Researcher: A tyrosine sits on a strand at the binding site of the bacterial dehydratase FabZ, and a 64-residue minibinder lies against it.

The target sequence is: MSEQDWQSLDIKQILELLPHRYPFIMVDRILSVEPGVSIRGLKNVSINENFFQGHFPGEPVMPGVLMLEGMAQVGAILAYLTDREQTADKLVYFAGLDAVKFRRKVTPGDQLIYDLTVKKQKSRFWVMEGRAYVAEALAAEAQLMATFG

The starting binder is: GESFWEEFEKLFDAIYDLFMKGLESDDGDELYEKLIEAIRDFISKYGISPTELSSLMIFFSFRR

Predicted structure:
Amino acid sequence: MSEQDWQSLDIKQILELLPHRYPFIMVDRILSVEPGVSIRGLKNVSINENFFQGHFPGEPVMPGVLMLEGMAQVGAILAYLTDREQTADKLVYFAGLDAVKFRRKVTPGDQLIYDLTVKKQKSRFWVMEGRAYVAEALAAEAQLMATFG
Amino acid sequence: GESFWEEFEKLFDAIYDLFMKGLESDDGDELYEKLIEAIRDFISKYGISPTELSSLMIFFSFRR
């Protein structure tokens, strides 16, 4: 992948990095990447998402856990793009979450913007701060911890 | 014996503990190997994928 390619990524490039597939992939596009520092991704939230069938009848609301899943997927992409030698051909193993807050509902028609920044990295241990926005309003935030092998 | 969820909860706590120690320790490579071994043993025993395990980790963290 050339340096121009990882400044922004379309879904085909994302699928080359992530093992996640329909209906579990929670990111449509990467808007920008600064390796070792930060990444911004997006997901369009459609009425056709399968999780709206049960959450909730008559009032579709995106489950908060799936916003956290989307943050984790975007964070994994940042890790893969930051250190290809350490992460090549390896899977990201999630180790935990801290400081989880949900500040607003996300509904069909919304576009989620994921911002992930590296807080700490030591060897294969990664800590990232994650934030998700709709129209510049904060919808969710968390600290994500992961390793890869 | 123990149920899948009892063993998963033990794994979840062990992963978090090993991760936090690895961040603070000069012997992080040893702690990393212990963490990866625990994950791989669980995956092998129950026949789940690493992606499935990661999603369970996120779901379980949210429920706590």
């Amino acid at each position: 992948m050339s340096e121009q390619d990882w400044q922004s990524l379309d879904i085909k490039q994302i699928l080359e990095l992530l093992p996640h597939r329909y209906p579990f992939i929670m990111v449509d596009r990467i808007l920008s990447v600064e390796p070792g520092v930060s990444i911004r991704g997006l997901k369009n939230v459609s009425i056709n998402e399968n999780f709206f069938q049960g959450h909730f009848p008559g009032e579709p609301v995106m489950p908060g856990v799936l916003m956290l899943e989307g943050m984790a997927q975007v964070g994994a992409i940042l890790a893969y793009l930051t250190d290809r030698e350490q992460t090549a051909d390896k899977l990201v193993y999630f180790a935990g979450l801290d400081a989880v807050k949900f500040r607003r509902k996300v509904t069909p028609g919304d576009q989620l913007i994921y911002d992930l920044t590296v807080k700490k990295q030591k060897s294969r241990f990664w800590v990232m701060e994650g934030r998700a926005y709709v129209a510049e309003a904060l919808a969710a935030e968390a600290q994500l911890m992961a390793t890869f092998g | 014996g123990e149920s899948f969820w009892e063993e998963f909860e033990k794994l979840f706590d062990a992963i978090y503990d090993l991760f936090m120690k690895g961040l603070e320790s000069d012997d992080g490579d040893e702690l990393y190997e212990k963490l990866i071994e625990a994950i791989r043993d669980f995956i092998s025993k129950y026949g789940i994928s690493p992606t499935e395990l990661s999603s369970l980790m996120i779901f379980f963290s949210f429920r706590r």

Modeller: That tyrosine is the target's Y93. All structures and binding effects here are computed, not measured. Each round changes the baseline, the best binder so far.

Researcher: Do L31H, Y32K and I58V together reduce affinity?

Modeller: Yes, predicted affinity decreases, and no reliable pose emerges. Helix 2's Y32 lies against target R124, F125 and F148 in the baseline, and helix 3's I58 against L68, E69, F94 and L97. Losing that packing may hurt, but the changes cannot be separated.

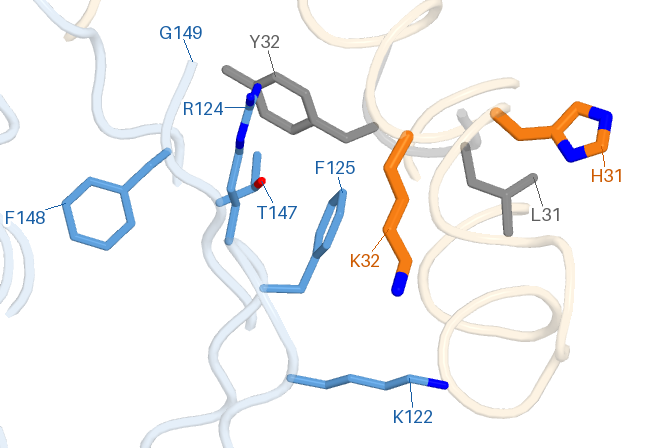
Y32K and L31H near target R124, F125 and F148, with old side chains gray, new ones orange and target residues blue. The close-ups each come from a single predicted structure, whose polar contacts are dashed; some don't hold up in repeat predictions, and the text doesn't count them.

Researcher: Does the F19Y, Y32F, S55E variant retain, exceed or fall short of baseline binding?

Modeller: It is predicted to fall short, again without a trustworthy pose. Helix 1's F19 occupies a greasy patch including target A95, F125 and M145, which might resist a hydroxyl, though either other change could be responsible.

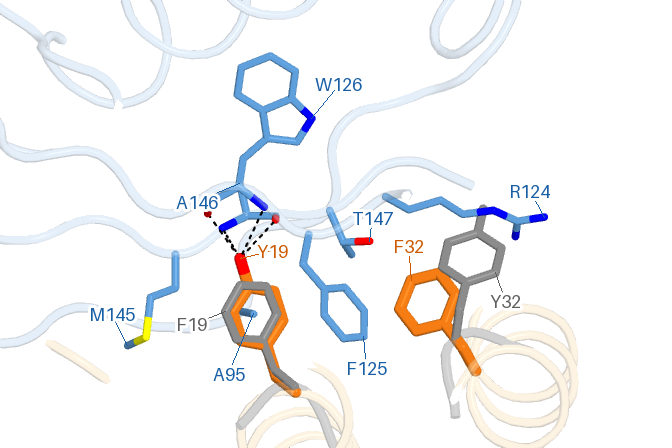
F19Y and Y32F near target A95, F125 and M145.

Researcher: Assume S54G and F62L, in helix 3. Does binding drop?

Modeller: No, it is predicted to stay level, so neither is kept. Position 54 only grazes the target either way. Leucine retains phenylalanine's contacts with target L68 and F102 and adds V65 and V100.

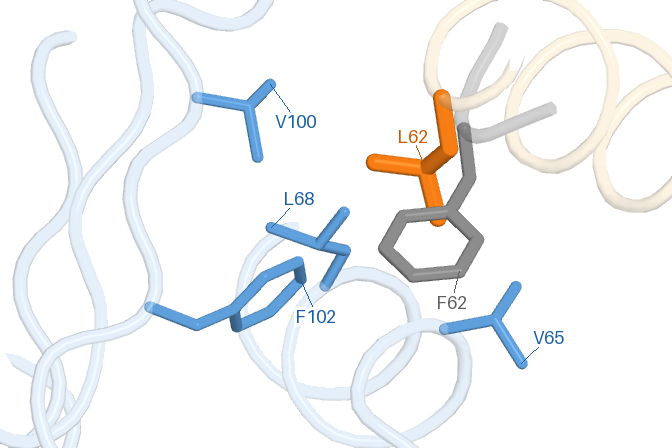
F62L with target V65, L68, V100 and F102.

Researcher: Would D26R with Y32V keep, gain or lose binding?

Modeller: It is expected to keep it, and the baseline stands. Loop position 26 still just brushes target K122. Valine holds target R124 and F125 but loses F148, perhaps offset by a new salt bridge from binder E33 to R124.

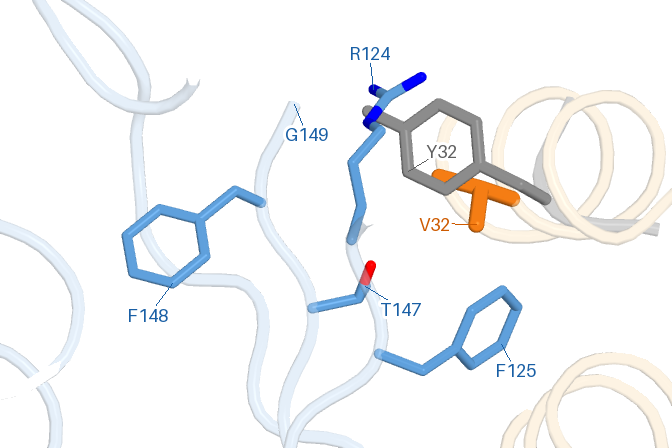
Y32V with target R124, F125 and F148.

Researcher: Do I15V, T51V and I58H reduce affinity?

Modeller: No, predicted affinity seems steady, and none is adopted. V15 still meets target A95, while V51 loosens from H20. Histidine at 58 trades packing on target L68 for a hydrogen bond to E69.

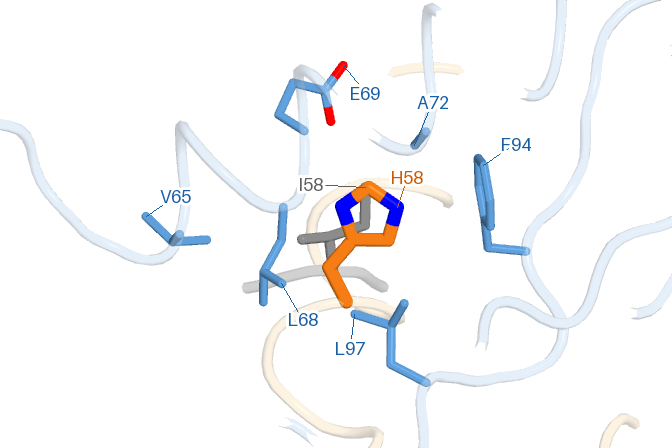
I58H with target L68, E69, F94 and L97.

Researcher: How does Y32H alone compare with the baseline?

Modeller: It exceeds it in predicted binding and becomes the baseline. Histidine preserves tyrosine's hydrogen bond to the target's F148 backbone and adds bonds to R124 and T147. A compact polar ring apparently suits this spot.

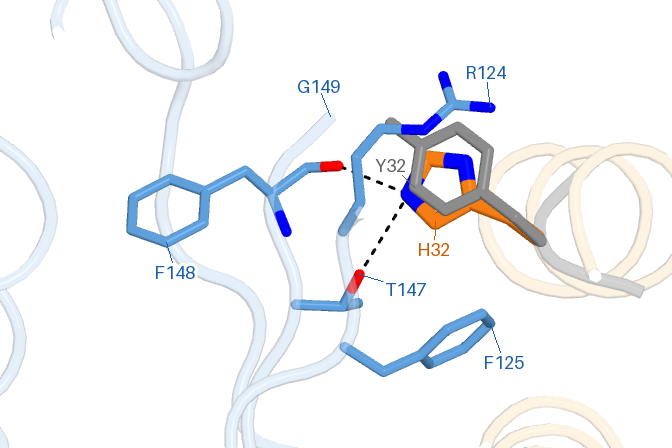
Y32H with target R124, F125, T147 and F148.

Researcher: Assume Y16R, in helix 1. Does binding drop?

Modeller: No, it is predicted to stay level, so Y16 remains. Arginine turns the hydrogen bond to target D98 into a salt bridge but gives up packing on M145, plausibly an even trade.

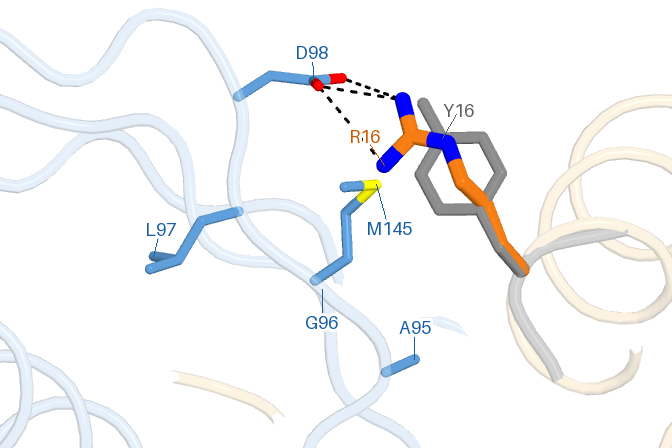
Y16R with target D98 and M145.

Researcher: Would F19V keep, gain or lose binding?

Modeller: It is predicted to lose binding, with no dependable pose. Valine is probably too short to span target A95, F125, V127, M145 and A146 as the ring does.

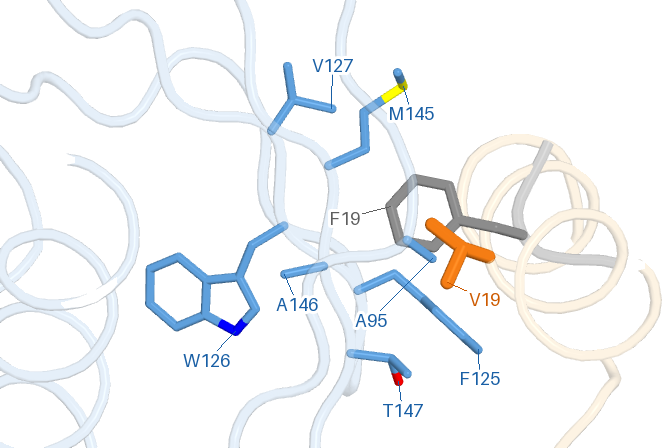
F19V with target A95, F125, V127 and M145.

Researcher: Do L35Q and S55I reduce affinity?

Modeller: Yes, modelled affinity decreases. Position 35, in helix 2, still meets target T147, and 55 still meets F24, so their contacts explain little. Elsewhere, binder Y16 loses its bond to target D98.

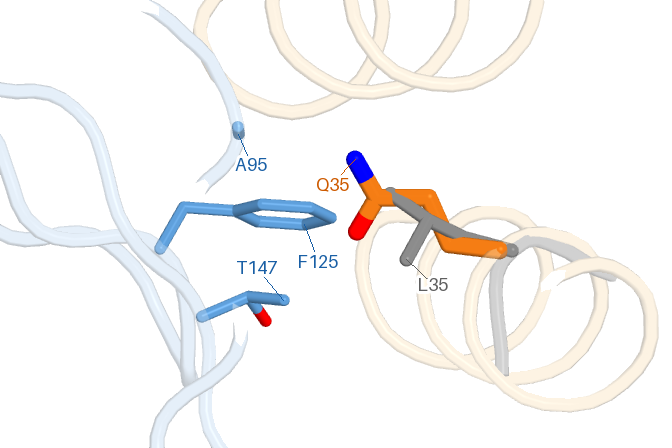
L35Q with target A95, F125 and T147.

Researcher: Does R40E with S54N retain, exceed or fall short of baseline binding?

Modeller: It is predicted to exceed it, and both carry forward. Helix 2's position 40 loses its bond to the target's G149 backbone. Asparagine, where serine hardly reached, hydrogen-bonds to the backbone of target V92 and F94. An amide suits an exposed strand edge, though neither change is isolated.

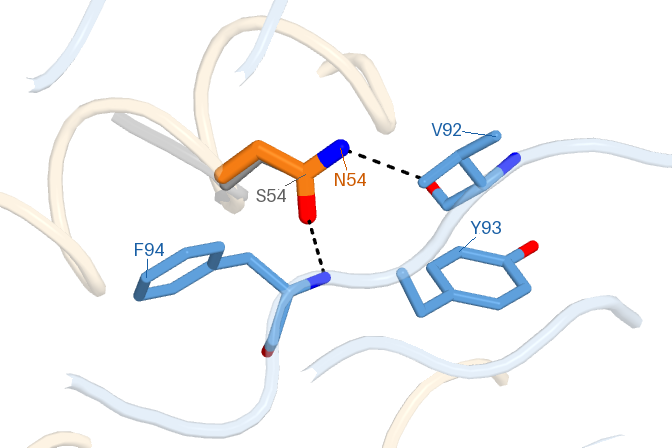
S54N with target V92, Y93 and F94.

Researcher: Assume I43H, in helix 2. Does binding drop?

Modeller: Yes, it is predicted to drop. Isoleucine skims target Y93, and histidine makes no lasting contact. So small a loss hardly explains the result.

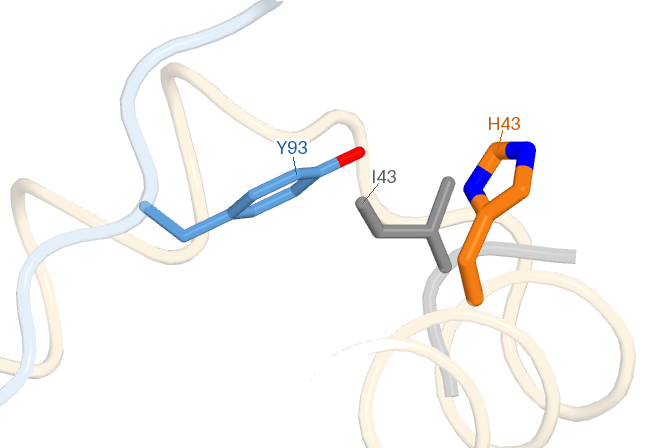
I43H beside target Y93.

Researcher: Would E52Q, S55A and F62L keep, gain or lose binding?

Modeller: They are expected to gain, and all enter the baseline. Neither Q52 nor A55 steadily touches the target. Leucine again adds target V65 and V100, and now L97. That fit may help, but F62L with S54G was level, so credit is uncertain.

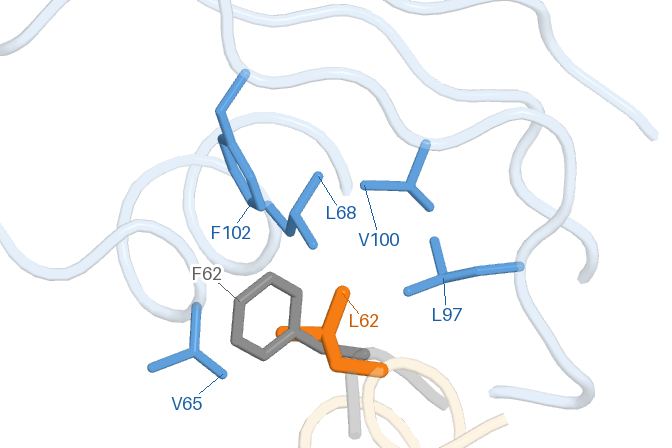
F62L with target V65, L68, L97, V100 and F102.

Researcher: Do G28P and S61N reduce affinity?

Modeller: No, computed affinity seems steady, and neither is retained. Proline, early in helix 2, rests on target S123 and F125, where glycine scarcely reached. Helix 3's N61 adds a bond to the target's L97 backbone. These extra contacts bring no evident benefit.

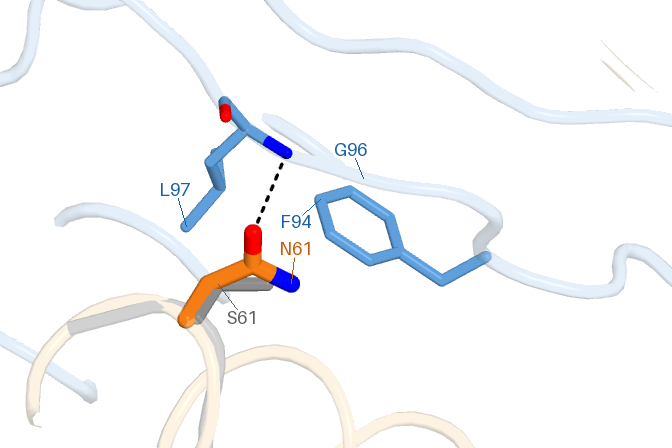
S61N with target G96 and L97.

Researcher: How does the I36K, P50N, S61K variant compare with the baseline?

Modeller: It exceeds it in predicted binding and replaces it. K36 keeps isoleucine's packing on target Y93 and adds a bond to the G149 backbone. Helix 3's N50 trades packing on target Y93 for a bond to the V92 backbone. K61 bonds to the target's L97 backbone and forms a salt bridge with D98. Any of these could contribute.

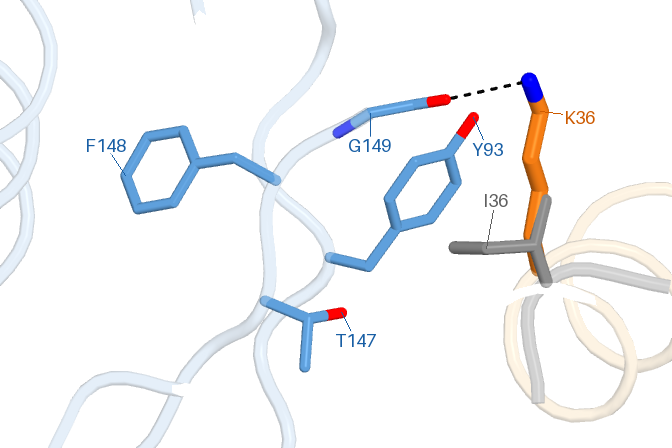
I36K with target Y93 and G149.

Researcher: Assume G1D and I58M. Does binding drop?

Modeller: Yes, it is predicted to drop. The terminal residue stays clear of the target, and methionine meets the same residues as isoleucine. Binder K61 loses its bond to the target's L97 backbone, but the cause is unclear.

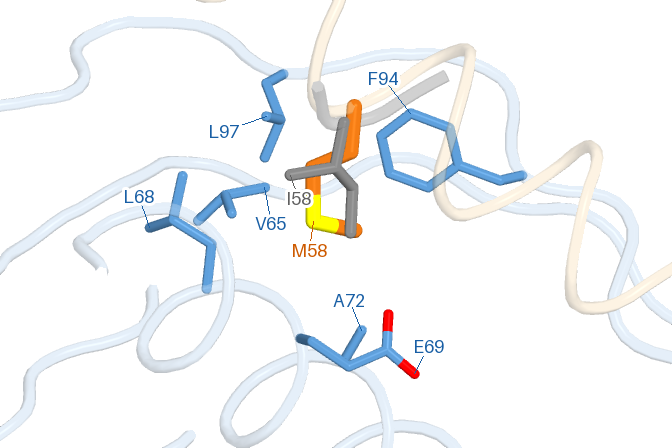
I58M with target V65, L68, E69, F94 and L97.

Researcher: Would G28P with T51V keep, gain or lose binding?

Modeller: The pair is expected to gain, and both are kept. Proline again lies on target S123 and F125. Valine extends threonine's contacts with target P19 and H20 to F24, plausibly suiting that nonpolar ring. Each appeared earlier in a level round, so context seems to matter.

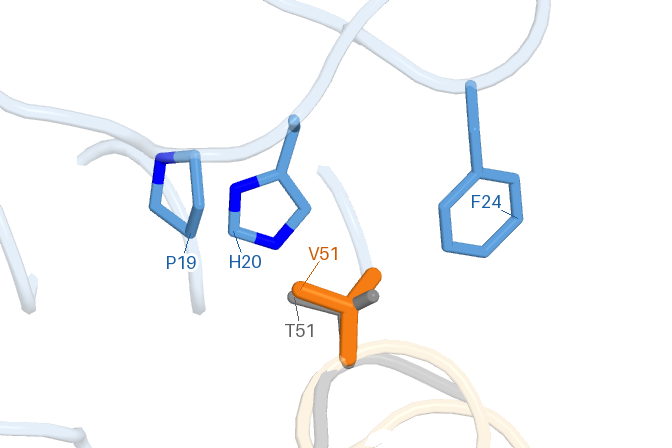
T51V with target P19, H20 and F24.

Researcher: Do F19L, S25D and D26W reduce affinity?

Modeller: Yes, predicted affinity falls sharply. Leucine holds only target A95 and M145, abandoning F125, V127, A146 and T147. In the loop, D25 swaps a backbone bond to target K122 for a salt bridge with K120, and W26 merely grazes K122. Binder Y16 also loses target D98 and M145. Losing the ring is a likely contributor, given F19V.

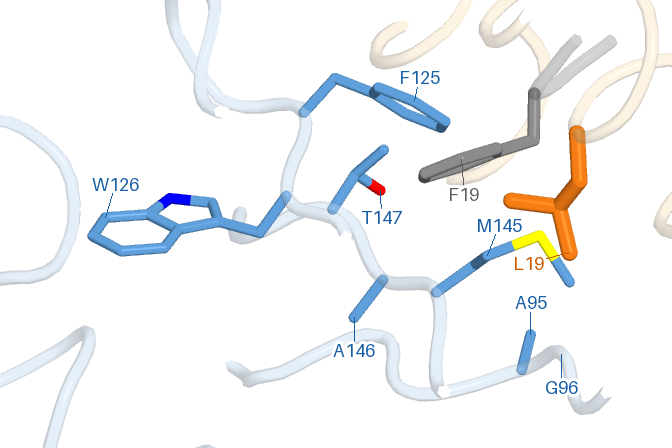
F19L with target A95, F125, M145 and T147.

Researcher: Which design is best overall, and what does this target want?

Modeller: The baseline after G28P and T51V, predicted to bind far better than the start, with a confidently modelled interface.

Its sequence is: GESFWEEFEKLFDAIYDLFMKGLESDDPDELHEKLKEAIEDFISKYGISNVQLNALMIFFKLRR

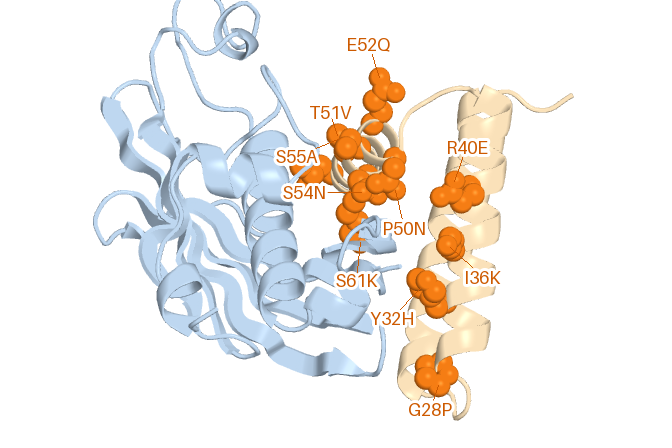
The final complex, target pale blue and binder pale orange, with side chains that differ from the start as orange spheres.

Modeller: The predictions favor phenylalanine at binder position 19, on the target's hydrophobic strands, and histidine at 32, bonding to target T147 and the F148 backbone. Those have the clearest single-change evidence.

From combined changes, they favor asparagines at binder positions 50 and 54 and lysines at 36 and 61, all bonding to target backbone, with K61 also pairing with target D98. Nonpolar P28, V51, I58 and L62 supply packing on the binder's side, and A55 stays small.

They argue against shrinking F19 or placing histidine at 43. Every variant replacing F19 has weaker predicted binding, as do those with glutamate or isoleucine at 55 or valine or methionine at 58, although companion changes blur the blame at those last positions.